The target is an OmpA family protein from an unclassified Flavobacterium, possibly a single domain of the full protein, and the binder is an antibody Fv.

Target sequence: KIIYFDLDKSFIRPDDALELVKIVDVMEQNPTMEIDVRSHTDCRQTAAYNAALSDRRAKSTMAWLISKGIAKNRLTGKGYGESQLVNDCGCEPTNQSNCSEEQHQANRRSEFIITKL

Starting heavy and light chains, each numbered sequentially: VH: DVQLQESGPSLVKPSQTLSLTCSVTGDSITNRIWSWIRKFPGNRLEYMGYVDYEGDPDYNPSLKSRISITRDTSKNQYYLDLNSVTTEDTATYYCANFALSYWGQGTLVTVSA VL: DIVLTQSPATLSVTPGNSVSLSCRASQSVYFLLHWYQQKSHESPRLLIKYASKLQSGIPSRFSGSGSGTDFTLSINSVETEDFGMYFCQQDYGPHKTFGGGTKLEIK

Folding the sequences together gives this model.
Amino acid sequence: KIIYFDLDKSFIRPDDALELVKIVDVMEQNPTMEIDVRSHTDCRQTAAYNAALSDRRAKSTMAWLISKGIAKNRLTGKGYGESQLVNDCGCEPTNQSNCSEEQHQANRRSEFIITKL
Amino acid sequence: DVQLQESGPSLVKPSQTLSLTCSVTGDSITNRIWSWIRKFPGNRLEYMGYVDYEGDPDYNPSLKSRISITRDTSKNQYYLDLNSVTTEDTATYYCANFALSYWGQGTLVTVSA
Amino acid sequence: DIVLTQSPATLSVTPGNSVSLSCRASQSVYFLLHWYQQKSHESPRLLIKYASKLQSGIPSRFSGSGSGTDFTLSINSVETEDFGMYFCQQDYGPHKTFGGGTKLEIK
């Protein structure tokens, strides 16, 4: 499952809440399950900016899950900035991108990886 | 597995501070967000505020000038302090997790001279 | 703050009949609306999460529906142990709020 973010934002969108509730439900049905939240940006800012933004996205995602009853120790999370794009929409080496907003949107995301069952 | 238990005085005089303790077992209080709720005579529920997993509180704006929610991680307890109480603060006080899925049994606090 | 308006305030029912309780929000809370039962001298008990998700241990005669601003708790064939207070609670905003409650009582 993947949730997405608006450009330069880290808040959880209402449409993401539908997917996040499913994650809460699965974790409640599997009380020993632990997950890792991996959050990302598109390339259209500095690497330092994107590292910080993606960390905030990971924190926002985890905070949302915790607010719905998931224990904090069942969650880990990290921002990856622009280092793990899902498409060829990098801005380096020329510091420019010809990708559409839809292609950049695909990179503004959080992913969920099961680390323990 | 998570259990909560309120403790504190059942009678408090007007103008004093109402102080309650919630003892948590079955999980570390650093893993969750913890709440105080009260129920007035007449069955109205009011969410009072919480302390989060980093120890930072947030309060119902109607109470913000009088309320403090704190915790002690070494005792696995969190606390409610409500200053300058009046008879309108008479209520049953509950501790609960933020998701409101685990509740204490509640403690009636009466404010009267 | 998001205001939740429950209606009716009191609902009288003969055991065996079915009832529906209403909760209306002042703005959309999407599906982040929960239902609680509170009997005399007991703590609130969570019945339904996320508008429609029945909690473990709650009888199947309870169900929830709705989204956005209008929500319904239904009890099919009310039993005597169901009498008490019912509250809705929203979990969309940073400040949780409760509805004023519906008292379910014997007719």

The site is mostly helical, covering a stretch of the target from P14 to Q29 and another from K59 to N73, which includes the G69–A71 loop. All structures and binding effects described here are computational estimates that experiments have yet to confirm. Each round mutates the parent sequence, meaning the best design up to that point.

Round 1 pairs heavy T30Y with light Y50W, for a large predicted loss. In the parent sequence, heavy T30 grazes target K72 and light Y50 rests on target V21. The variant cannot be placed reliably on the target. Both side chains grow, so crowding is possible at either position.

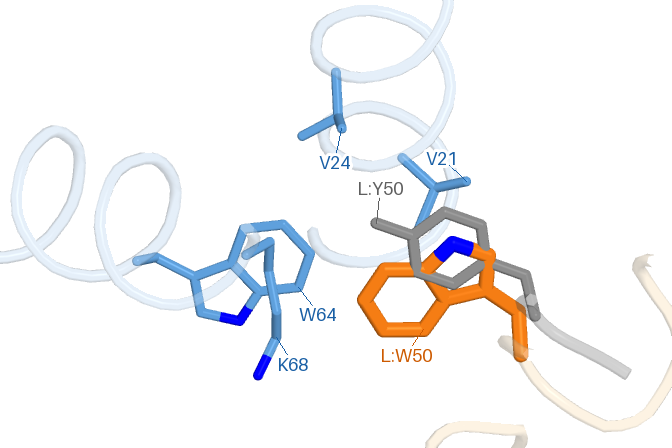
Light Y50W near target V21, V24, W64 and K68, with the old side chain gray, the new one orange and target residues blue. Throughout, dashed lines are the polar contacts of just the one model drawn; the text counts only contacts that most of the models share.

In round 2, heavy P57T and heavy F98Y make the modelled interaction stronger, and both join the parent sequence. Position 57 makes no lasting target contact either way, while the ring at 98 stays against target S67. An added hydroxyl may suit that polar neighbor, and removing proline may relax CDR-H2, but the contacts reveal no cause.

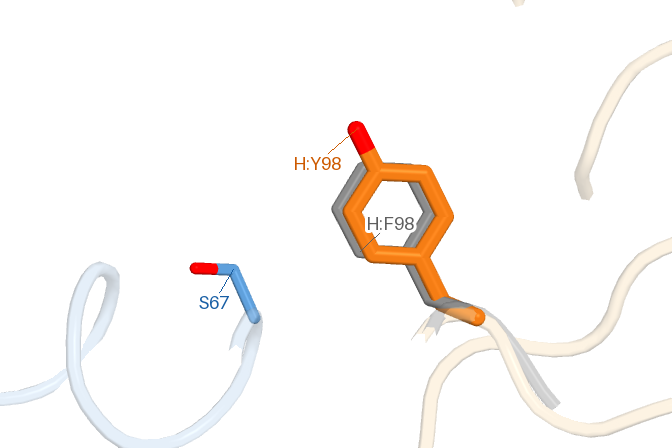
Heavy F98Y beside target S67.

With heavy I33T and light Y30F in round 3, predicted affinity falls sharply. Heavy I33 normally meets target I66, and light Y30 lies against target P14. The variant has no dependable binding geometry. Putting a smaller, polar threonine into an isoleucine pairing is a plausible cost, though the two mutations are not separated.

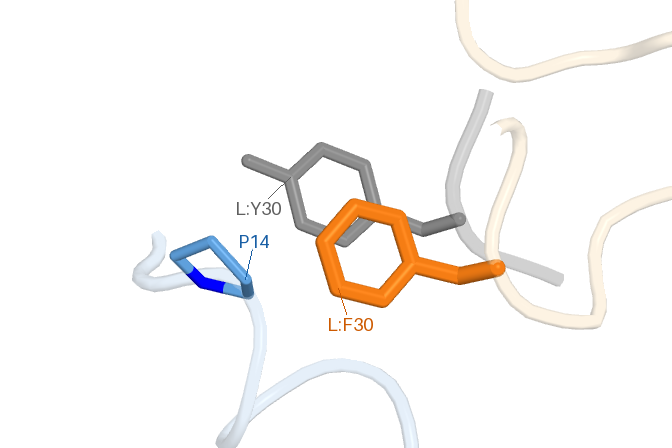
Light Y30F beside target P14.

Round 4 combines heavy R32L, light F31M and light K49Y and is predicted to be strongly deleterious. In the parent, heavy R32 hydrogen-bonds to the backbone of target G69 and touches A71, light F31 covers target A17, L18 and V21, and light K49 forms a salt bridge with target E28. The model finds no convincing complex, perhaps because leucine cannot supply that hydrogen bond and tyrosine lacks the charge.

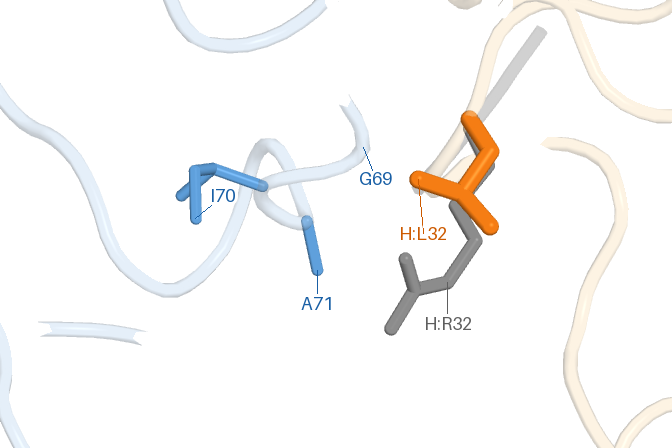
Heavy R32L near target G69, I70 and A71.

Heavy A99Q, light F31H and light Y50N, in round 5, make the modelled interaction much weaker. Heavy A99 ordinarily sits against target K68, while the light-chain rings cover the nonpolar patch around target V21. The variant's placement is uncertain. More polar side chains probably suit that patch poorly, and glutamine also needs more room than alanine.

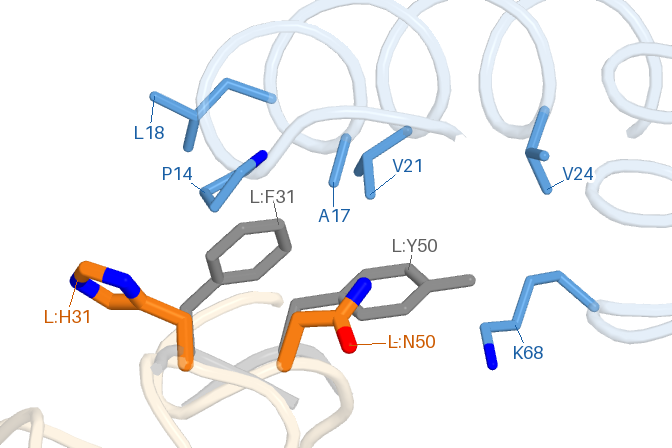
Light F31H and Y50N overlaid on the earlier design's pose, with target P14, A17, L18, V21, V24 and K68.

Round 6 brings heavy I33L, Y53W and D58E, and predicted affinity decreases. Leucine 33 still touches target I66. Tryptophan 53 keeps the tyrosine's contacts with target I66 and K72 and also reaches A63, while position 58 stays unengaged. The contacts do not explain the loss, but broader coverage evidently need not mean a better fit.

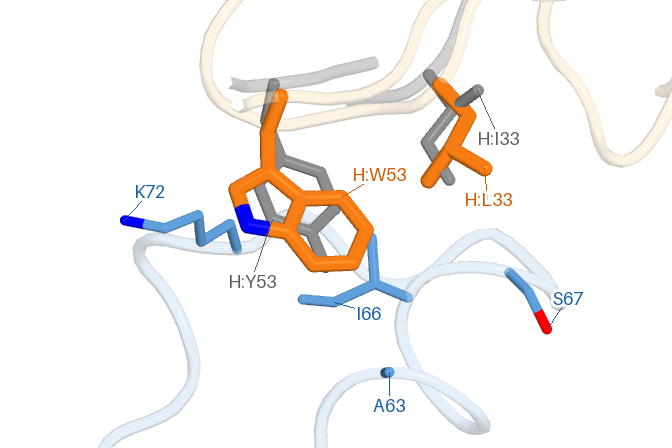
Heavy Y53W and I33L with target A63, I66, S67 and K72.

For heavy T30V with heavy Y53R, round 7 returns a large predicted loss. No trustworthy bound arrangement emerges. In the parent, T30 only brushes target K72, whereas Y53 lies against both I66 and K72. Arginine would trade that ring for a positive charge beside a lysine, a likely mismatch.

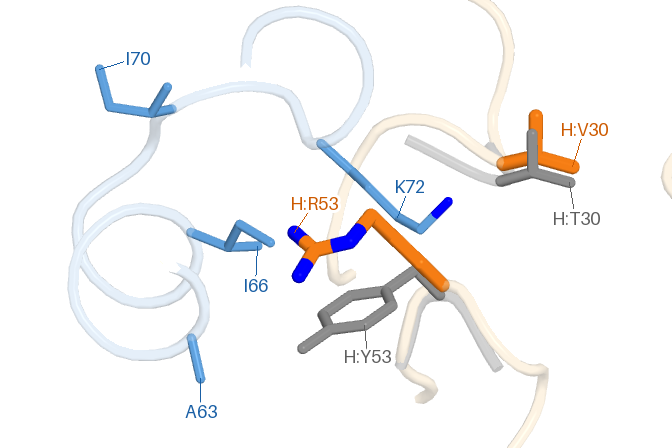
Heavy Y53R and T30V overlaid on the earlier design's pose, with target A63, I66, I70 and K72.

Round 8 introduces heavy R32D, light L32W and light D91K, and predicted affinity falls steeply. The parent's light D91 holds target K68 through a salt bridge, packing and a backbone hydrogen bond, with light L32 just at that lysine's edge. The variant cannot be positioned with confidence. Lysine at 91 would probably repel target K68, and aspartate at heavy 32 cannot donate arginine's hydrogen bond to target G69.

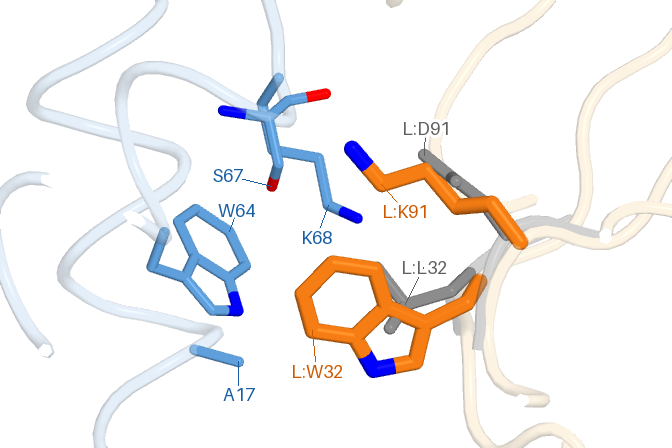
Light L32W and D91K overlaid on the earlier design's pose, with target A17, W64, S67 and K68.

Light F31I, L32W and K49R together are predicted to be neutral in round 9, so the parent sequence stays. Isoleucine 31 retains only target L18, while tryptophan 32 takes up A17 and V21 and adds W64. Arginine 49 preserves the salt bridge to target E28 and hydrogen-bonds to the K68 backbone, but light D91 loses its backbone hydrogen bond to K68. These changes may cancel out. Since L32W is tolerated here, the charge reversals look the likelier problem in round 8.

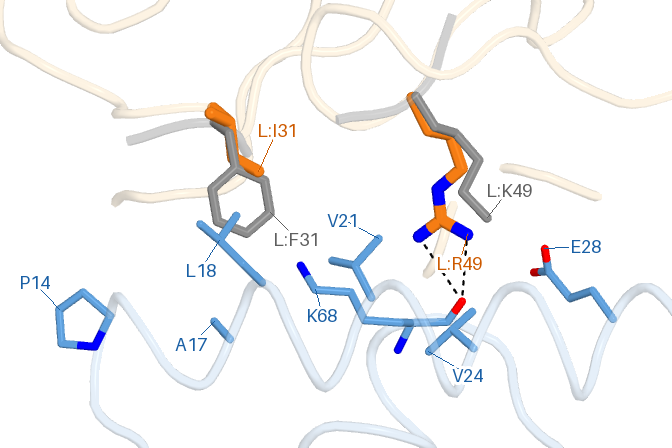
Light F31I and K49R with target P14, A17, L18, V21, V24, E28 and K68.

In round 10, heavy D58G, light Y30I and light G93I give a predicted gain, and all are carried forward. Heavy 58 and light 93 have no persistent target contact before or after. Light 30 goes from resting on target P14 to merely skimming P14 and A17. The contacts offer no clear explanation, and the effect may come from loop shape or the removal of a charge.

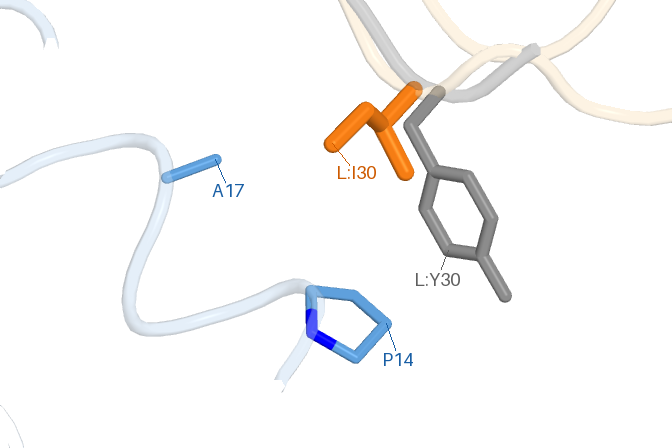
Light Y30I near target P14 and A17.

Round 11 tests heavy A99Q with light I30L, and predicted affinity decreases greatly. Glutamine keeps alanine's contact with target K68 and extends to G69, hydrogen-bonding to its backbone. Leucine settles against target P14, but light K53 loses its packing against target D25. The longer side chain at 99 may shift the Fv at a cost that the new bond cannot repay.

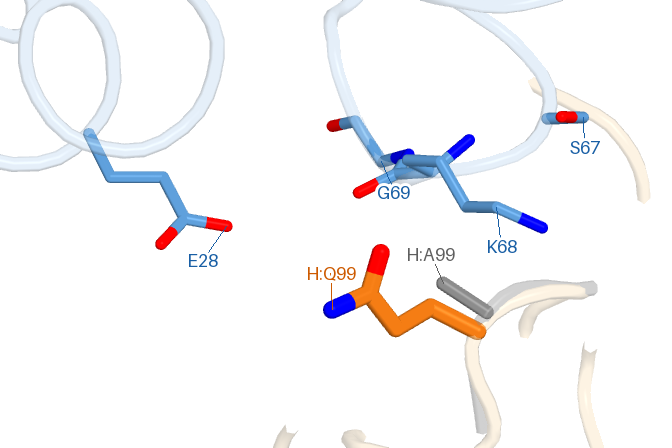
Heavy A99Q with target E28, S67, K68 and G69.

The modelled interaction gets far weaker with heavy Y53S, heavy A99Y and light Y92F in round 12. No reliable complex is obtained. Serine removes the ring that covers target I66 and K72, and tyrosine puts bulk where alanine meets target K68. Either could matter more than the change at light 92, which only grazes target P14 in the parent.

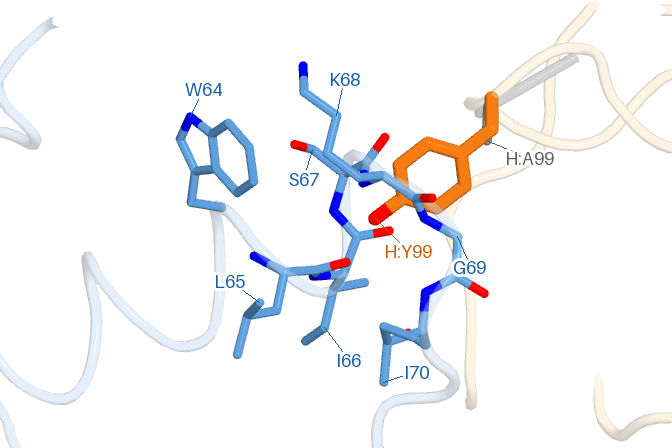
Heavy A99Y overlaid on the earlier design's pose, with target residues W64 through I70.

Round 13, heavy R32Y plus light L32N, produces a large predicted loss. Tyrosine still touches target A71 but gives up the hydrogen bond to G69. Asparagine keeps a faint contact with target K68 and loses the one with W64, while light D91 loses its packing and backbone hydrogen bond to K68. Heavy N31 gains contact with target A71 and a hydrogen bond to the N73 backbone, and heavy I33 reaches target S67. These additions apparently cannot replace the hold on G69 and K68.

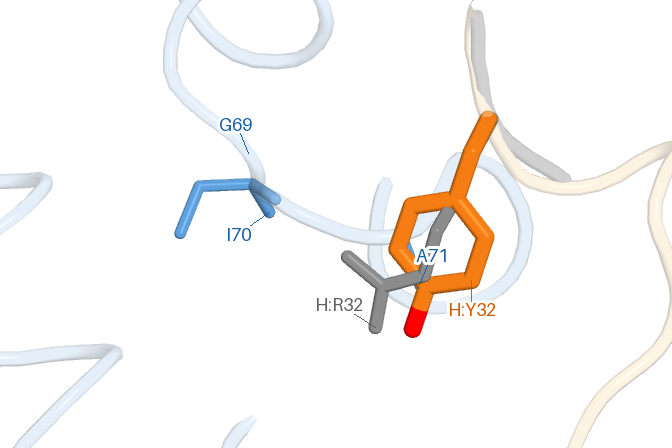
Heavy R32Y near target G69, I70 and A71.

Heavy N31K and light F31L are predicted to be deleterious in round 14. Lysine preserves the contact with target N73 and the backbone-to-backbone hydrogen bond with K72, which needs no particular side chain. Leucine keeps target L18 and V21 but drops A17, and light L32 moves against target K68. Added positive charge near target K72 or a poorer nonpolar fit could be responsible.

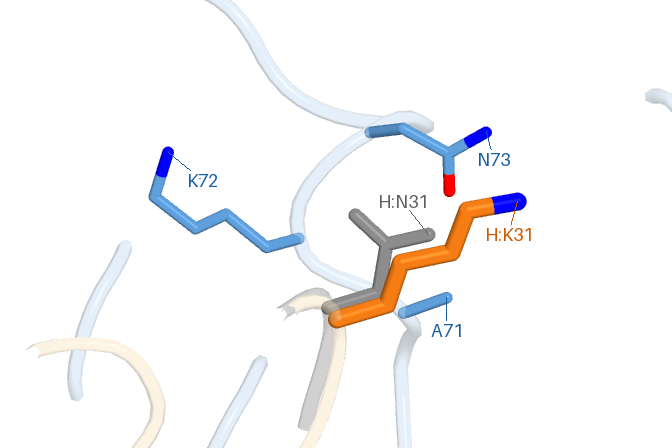
Heavy N31K with target A71, K72 and N73.

Round 15 makes heavy Y53Q and light Y92V, and predicted affinity falls a long way. Glutamine still touches target I66 and K72, and heavy E54 gains a salt bridge with K72. Valine loses the marginal contact with target P14. A flexible amide probably covers the nonpolar surface less well than a ring, although the light mutation may contribute.

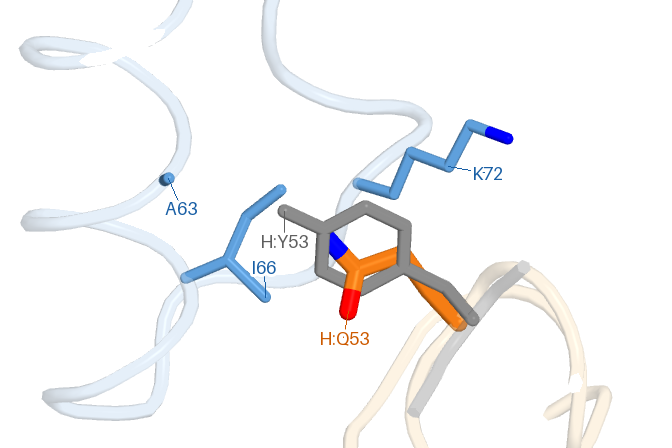
Heavy Y53Q with target A63, I66 and K72.

With heavy D56N, light F31I and light I93T in round 16, predicted affinity is essentially unchanged, and the parent sequence is retained. Heavy 56 and light 93 remain without stable target contacts. Isoleucine 31 gives up target A17 but holds L18 and V21, and light I30 now also meets L18. As in round 9, a neighbor may compensate for the missing ring.

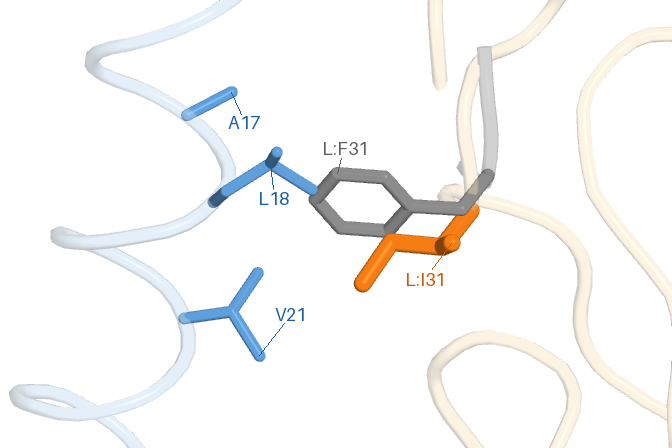
Light F31I with target A17, L18 and V21.

In round 17, heavy Y53F and light K96F make the modelled interaction weaker. Phenylalanine 53 keeps the contacts with target I66 and K72, and light 96 does not engage the target in either form. The contacts leave open whether the missing hydroxyl or an indirect effect of K96F is responsible.

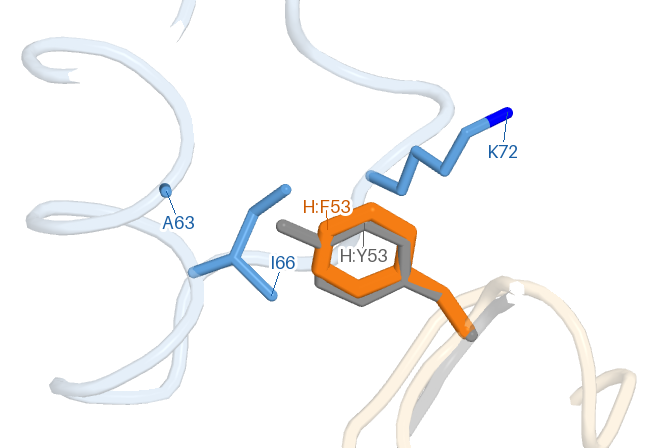
Heavy Y53F with target A63, I66 and K72.

The best design overall comes from round 10 and carries heavy P57T, D58G and F98Y with light Y30I and G93I. It shows a large predicted gain over the start, with moderate confidence in the modelled interface.

Final sequences: VH: DVQLQESGPSLVKPSQTLSLTCSVTGDSITNRIWSWIRKFPGNRLEYMGYVDYEGDTGYNPSLKSRISITRDTSKNQYYLDLNSVTTEDTATYYCANYALSYWGQGTLVTVSA VL: DIVLTQSPATLSVTPGNSVSLSCRASQSVIFLLHWYQQKSHESPRLLIKYASKLQSGIPSRFSGSGSGTDFTLSINSVETEDFGMYFCQQDYIPHKTFGGGTKLEIK

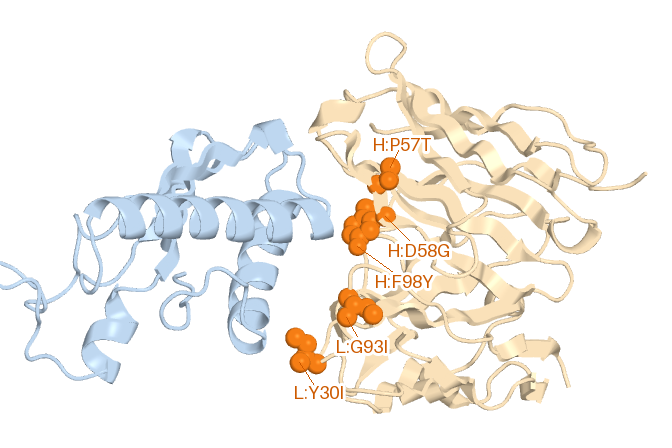
The final complex, with the target pale blue, the binder pale orange and side chains that differ from the start as orange spheres.

The predictions favor keeping the original core contacts, although every round changes several residues, so individual preferences are inferences. On the heavy chain, they favor the N31 backbone against target K72, arginine 32 bonding to target G69, isoleucine 33 and tyrosine 53 over target I66, tyrosine 98 at target S67, and a small alanine 99 against target K68. On the light chain, the target's A17, L18 and V21 patch suits phenylalanine 31, or isoleucine with help from a neighbor, alongside tyrosine 50. Charges should stay complementary, with light 49 positive for target E28, light K53 facing target D25 and light D91 facing target K68.

The models argue against bulk at heavy 99, replacing heavy R32 or Y53, polar substitutions over the nonpolar patches, and new positive charge beside the target's lysines. The predicted gains come from sets that pair a change at a contacting position with changes outside the direct interface, leaving the hydrogen bonds and salt bridges intact.